Q: The target is a RelE/ParE family toxin of a type II toxin-antitoxin system from Pseudomonadota.

Its sequence is: MTTAKVIFGPEVDAAMVRLIDFVSVDEIPDVVHFLEQVQTRLVKALATFPQSGAPFQGDVRMFAVSGYTFLYEYHAPTNEVHILSMIAPGQDWR

The starting nanobody is: DVQLVESGGGLVQPGGSLRLSCAASESIDRFLSMAWYRQGPGEQRELVAVIILLDRTRYADSVKGRFTISRDNAKNMVYLLMSNLRPEDTAVYYCNRSSRGPWGQGTQVTVSS

Here is the predicted structure of the unmutated complex.
């Protein structure tokens, strides 16, 4: 079975940087380690089951990991999952 | 799983400069952060500098303005440029992705008259 390629968009990178910007320098490695685990779980799930996320709007789906919600699209012709945004727990993302 | 090898340490006078290098065994493009730590004799390992996504950098207060972390993803290298070195900067320096091991052998920096 061919797994999908998971691609993180620039808004996800920006969201992660914003989270880290408010963390004390001594705590950054532990926060980064947690976010890497979240990212790994997301990739494992969506690479194997790219359509498992709940429908959100149009072709966009949503998938939750560890309280973070990821918005993504699946591009079947290329077998690619494009992660569009990341929403932290308790964040208003409407 | 990533092997990280530190180099570039040595003996330097106070006020001197050194550039440390960290060579990674695989691509570092998707690492959310790379960091430098140091451990002086009888001390706990402490964070010195971190570079995260979008090349944002953060530093321990004791080294702000003197040290610069950078990376070259094409060469799988992370650097620490140390300027205006002081005796209290004497330590073994390590690079890592997080505060968790495994740790390499590190590179010794000694600042002495």
């Amino acid at each position: 079975m061919t797994t999908a390629k998971v691609i993180f968009g620039p808004e996800v990178d920006a969201a992660m940087v914003r989270l880290i910007d408010f963390v004390s320098v001594d705590e950054i490695p532990d926060v980064v380690h947690f976010l890497e685990q979240v990212q790994t779980r997301l990739v494992k799930a969506l690479a194997t089951f790219p359509q498992s996320g709940a429908p959100f709007q149009g072709d966009v789906r949503m998938f939750a990991v560890s309280g973070y919600t990821f918005l993504y699209e699946y591009h079947a012709p290329t077998n690619e999952v494009h992660i569009l945004s990341m929403i932290a727990p308790g964040q208003d993302w409407r | 799983d990533v092997q990280l090898v530190e180099s570039g340490g040595g003996l330097v006078q106070p006020g001197g400069s050194l550039r440390l290098s960290c060579a990674a065994s695989e691509s570092i493009d998707r690492f959310l952060s790379m960091a430098w730590y140091r451990q002086g004799p009888g001390e706990q390992r402490e964070l010195v500098a971190v570079i995260i996504l979008l090349d944002r950098t953060r530093y321990a207060d004791s080294v702000k303005g003197r040290f610069t972390i950078s990376r070259d993803n094409a060469k799988n290298m992370v650097y620490l440029l140390m300027s205006n070195l002081r005796p209290e900067d004497t330590a073994v320096y390590y690079c890592n992705r997080s505060s968790r091991g495994p740790w390499g052998q590190g590179t010794q920096v000694t600042v002495s008259s």

A: Every structure and outcome here is a prediction, and none rests on a binding measurement.

Q: With residues numbered sequentially along each chain, not by an antibody scheme, what does S33A do in the binder's CDR1 loop?

A: S33 rests against target V32. The replacement is predicted to improve binding, so this variant becomes the incumbent, the design that further replacements build on. Alanine keeps the contact and probably suits the nonpolar valine better than a hydroxyl does. Elsewhere, binder R100 gains a salt bridge to target D30, while hydrogen bonds to target D30 and E36 disappear.

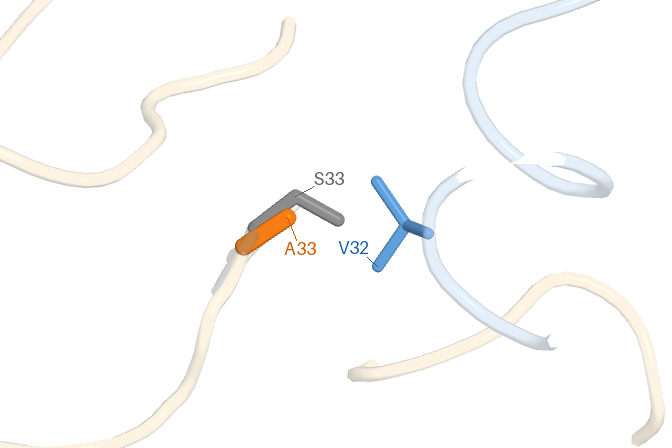
S33A beside target V32, with the old side chain gray, the new one orange and the target blue. Each close-up shows one of several predicted models, with close polar atoms joined by dashes; the discussion ignores those that don't recur across predictions.

Q: What about the same replacement in CDR3, S99A?

A: S99 lies against target P29. Computed binding is essentially unchanged, and the incumbent stays. Alanine only grazes the proline, while binder S98 picks up target H33, so the serine seems to offer little that cannot be made up nearby.

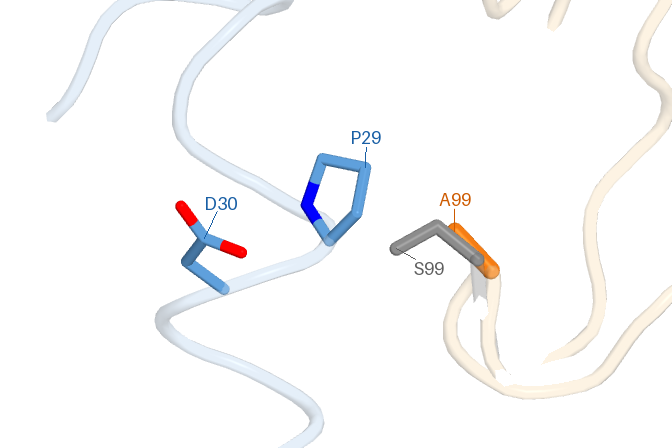
S99A with target P29 and D30.

Q: How does L32I in CDR1 fare?

A: Binder L32 sits against M16, L35 and E36 on the target's helices. Computed binding goes up, and L32I joins S33A in the incumbent. Isoleucine keeps those partners, adds target V32 and Q39, and restores a backbone hydrogen bond to E36. Binder R30 also gains hydrogen bonds to Q39. Leucine and isoleucine are the same size, so the likely advantage is shape: branching next to the backbone may seat the loop better.

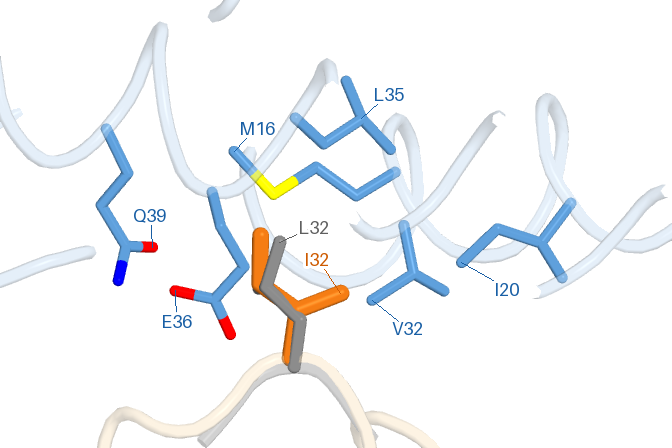
L32I among target M16, I20, V32, L35, E36 and Q39.

Q: What happens with I52L/L53F in CDR2?

A: I52 touches target V17 and I20, and L53 touches target D13 and M16. The pair is computed to be neutral and is not kept. L52 retains only I20, while F53 has the same partners as the leucine. This patch appears to accept other hydrophobic shapes, with no evident reward for the added bulk.

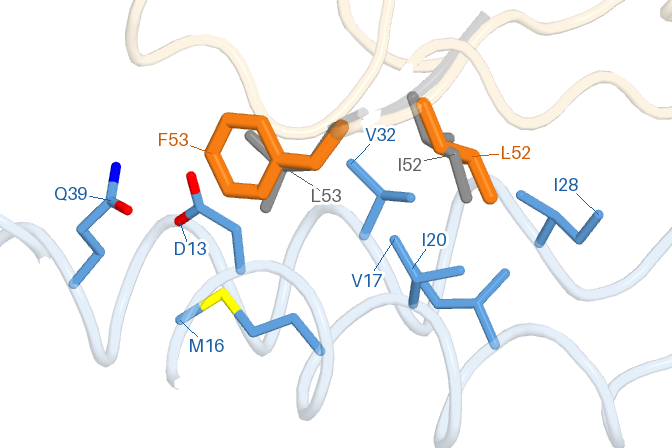
I52L/L53F with target residues including D13, M16, V17 and I20.

Q: And L53Q on its own?

A: L53 again starts against target D13 and M16. Glutamine is predicted to impair binding, so leucine stays. The new side chain keeps D13 but loses M16, and CDR1 gives up some contacts with target D13 and Q39. A polar amide is probably a poorer cover for methionine than either leucine or phenylalanine.

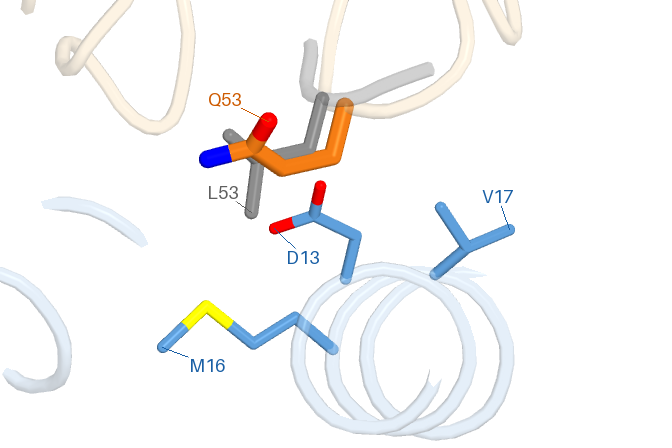
L53Q near target D13, M16 and V17.

Q: What does R30T/I32R do to CDR1?

A: R30 touches target F8, forms a salt bridge with D13 and hydrogen-bonds to Q39. I32 lies among target M16, V32, L35, E36 and Q39. The variant is computed to be unfavorable and is dropped. T30 merely brushes E36, while R32 takes over bonds to D13 and Q39 but leaves V32 and L35. Losing that nonpolar packing is a plausible cost, although the two replacements cannot be separated here.

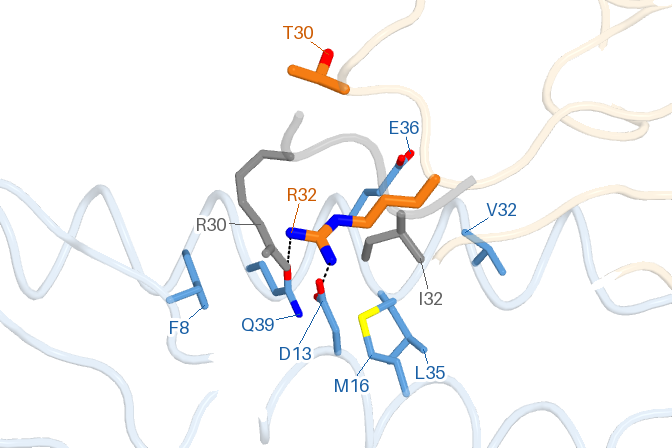
R30T/I32R with target F8, D13, M16, V32, L35, E36 and Q39.

Q: How about R56K in CDR2?

A: R56 leans on target V17 and forms a salt bridge with D21. Computed binding holds level, and the incumbent keeps arginine. Lysine loses V17 but preserves the salt bridge, which suggests that either positive side chain can serve in this setting.

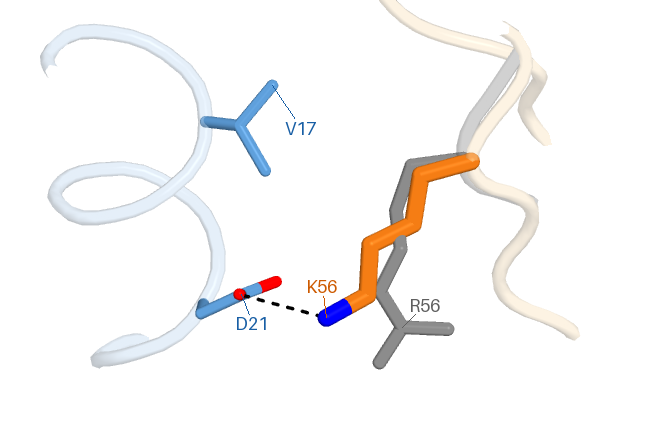
R56K beside target V17 and D21.

Q: What comes of S98N in CDR3?

A: S98 has no lasting contact with the target in the incumbent. The replacement makes no appreciable difference to predicted binding and is not carried forward. Asparagine reaches target H33 and hydrogen-bonds to E36, but binder I32 loses its backbone bond to that same glutamate. The gains and the loss may cancel.

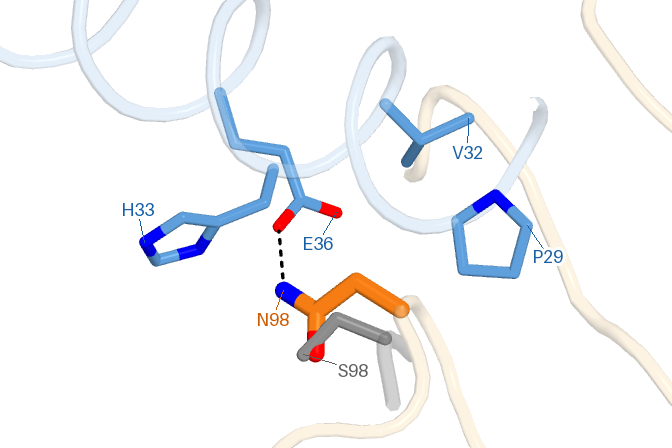
S98N with target P29, V32, H33 and E36.

Q: And A33L/R56I, across CDR1 and CDR2?

A: A33 meets target V32, while R56 contacts target V17 and pairs with D21. Computed binding goes down, so the incumbent stands. L33 spreads onto target I28 and P29, and I56 keeps V17 without the salt bridge. CDR1 also loses some of its hold on target Q39. The bulkier leucine may displace the loop, the missing charge may matter, or both.

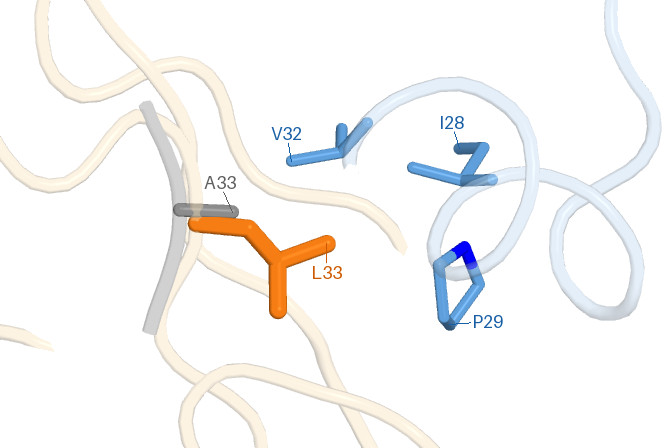
A33L beside target I28, P29 and V32.

Q: What if R30G removes that side chain altogether?

A: Binder R30 engages target F8, D13 and Q39. Predicted binding stays about the same, and the variant is not adopted. Glycine makes no stable contact, and binder I32 loses both its touch on target Q39 and its backbone bond to E36. The contacts do not explain this tolerance, but it implies that the arginine's network is dispensable.

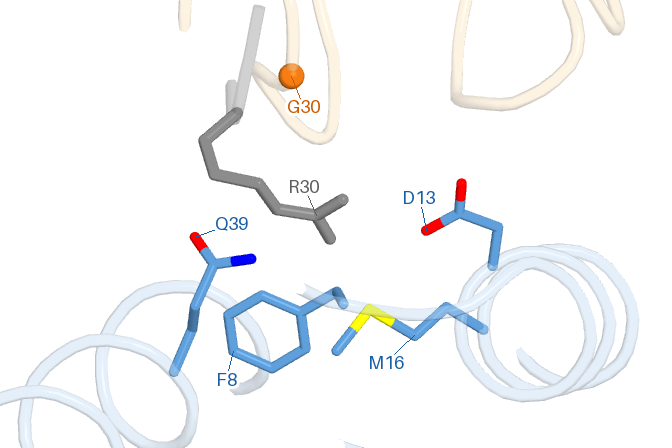
R30G with target F8, D13, M16 and Q39.

Q: How does F31L/R58Q turn out?

A: F31 in CDR1 only skims target E36. R58 in CDR2 hydrogen-bonds to the backbone of target I20 and V23, pairs with D21, and rests on V25 and I28. Together the replacements are predicted to impair binding and are set aside. L31 has no steady partner, and Q58 keeps the packing without the polar bonds. The shorter, uncharged glutamine is the likelier cause, though F31L could contribute by reshaping CDR1.

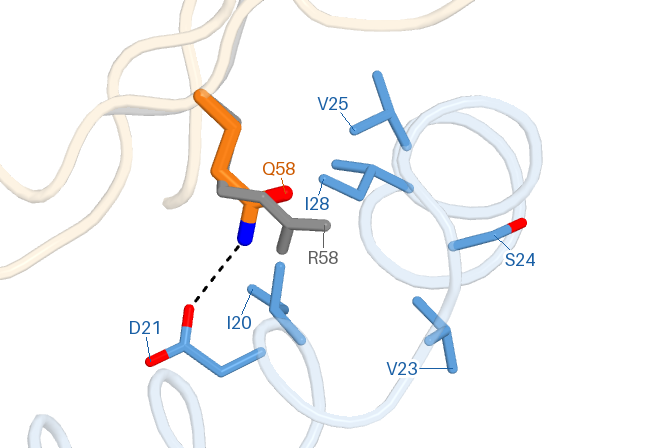
R58Q among target I20, D21, V23, S24, V25 and I28.

Q: What is the result of R30Q/L54I?

A: R30 reaches target F8, D13 and Q39, and L54 in CDR2 covers target D13, A14 and V17. Computed binding goes down sharply, and neither replacement is kept. Q30 hardly reaches Q39 and I54 loses steady contact, while binder I52 and L53 let go of target V17 and M16, respectively. Since glycine is tolerated at position 30, disturbed CDR2 packing from L54I is a reasonable suspect, but no variant isolates it.

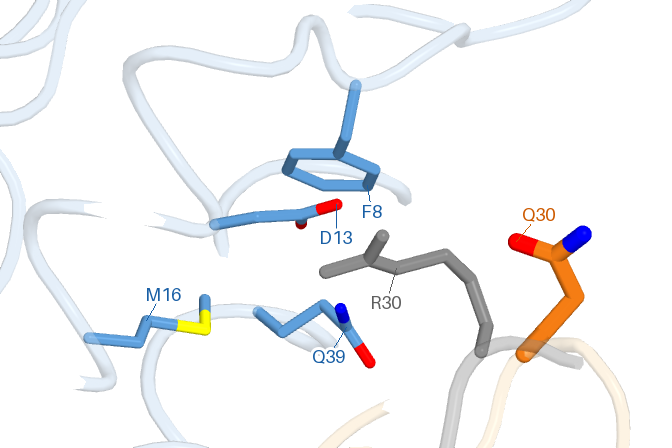
R30Q near target F8, D13, M16 and Q39.

Q: What about I32V in the binder?

A: I32 contacts target M16, V32, L35, E36 and Q39. The replacement is computed to be neutral, so isoleucine remains. The smaller valine gives up M16 and Q39 but holds the rest, including the backbone bond to E36. This fits the idea that a nonpolar side chain branched near the backbone matters more here than reach.

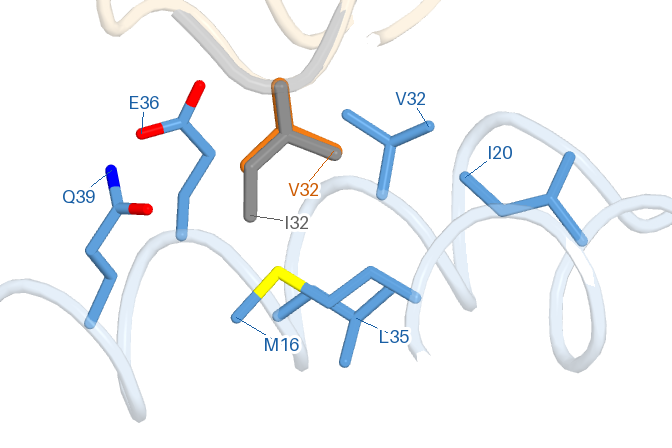
Binder I32V among target M16, I20, V32, L35, E36 and Q39.

Q: And Y59H in CDR2?

A: Y59 makes only glancing contact with target V25. Computed binding scarcely moves, leaving the incumbent in place. Histidine is just as marginal, so the position probably lies too near the edge of the interface for this change to count.

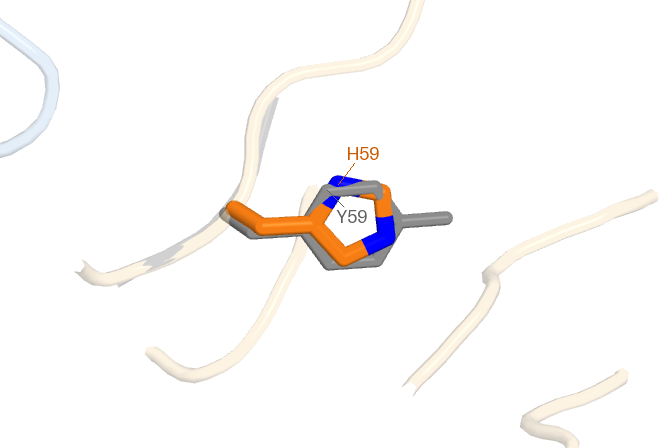
Y59H, with no target residue close enough to be drawn.

Q: What does R30V/R56K give?

A: R30 has its contacts with target F8, D13 and Q39, and R56 with target V17 and D21. This combination is computed to be unfavorable and is discarded. V30 finds no stable partner, K56 only brushes V17 with no bridge to D21, and binder R100 loses its bridge to target D30. R56K alone is neutral, so the cost may come from valine, which constrains a loop more than glycine does, or from the pairing.

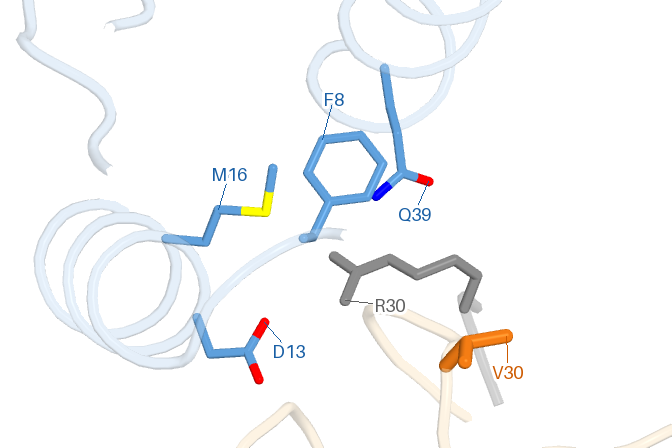
R30V with target F8, D13, M16 and Q39.

Q: How does I52L/S98G fare?

A: I52 in CDR2 lies on target V17 and I20, while S98 in CDR3 has no steady partner. The variant is predicted to improve binding and becomes the incumbent. L52 keeps both partners, and G98 lightly touches target I28, P29 and V32. Binder R100 gains contact with target P29 and a hydrogen bond to the backbone of D26, although some packing is lost elsewhere. Glycine may let CDR3 settle closer. Neither replacement appears alone, however, so the credit belongs to the pair.

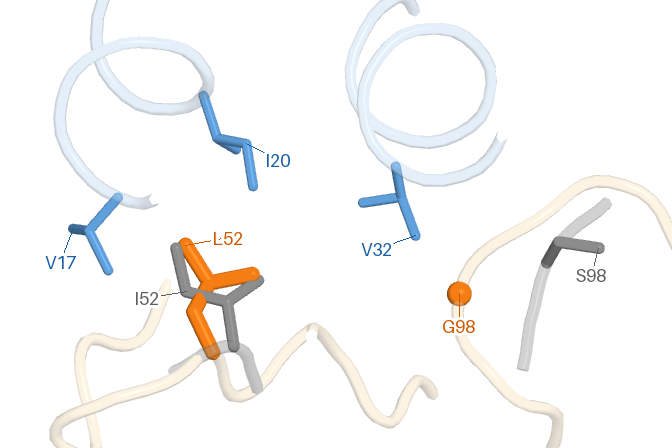
I52L/S98G with target V17, I20 and V32.

Q: Which design is best overall?

A: It is the one carrying L32I/S33A/I52L/S98G, which together are predicted to improve binding greatly over the start. Its interface is modelled with confidence.

Its sequence is: DVQLVESGGGLVQPGGSLRLSCAASESIDRFIAMAWYRQGPGEQRELVAVILLLDRTRYADSVKGRFTISRDNAKNMVYLLMSNLRPEDTAVYYCNRGSRGPWGQGTQVTVSS

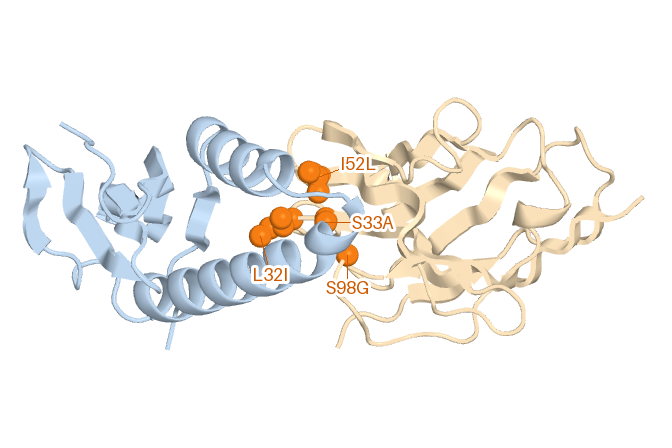
The whole final complex, with the target pale blue, the binder pale orange and the side chains that differ from the start as orange spheres.

Q: What does this target want from a binder?

A: The predictions favor compact nonpolar side chains against its helices. In CDR1, that means isoleucine or valine at binder position 32, facing target L35 and E36, and alanine at 33, facing target V32. In CDR2, the best design has leucines at 52, 53 and 54, covering the target helix from D13 to I20. Framework residues Y37 and L47 add packing around target P29.

Positive charges meet the acidic residues around this surface: binder R56 and R58 pair with target D21, binder R97 with target E36, and binder R100 with target D30. R58 and R100 also bond to the target's backbone. Glycine at binder position 98 is favored together with L52, whereas R30 can give way to glycine despite its extensive contacts.

The predictions argue against glutamine at binder position 53. Less certainly, because the evidence comes from paired replacements, they also argue against arginine at 32, bulk at 33, isoleucine at 54, loss of charge at 56 or 58, and threonine, glutamine or valine at 30.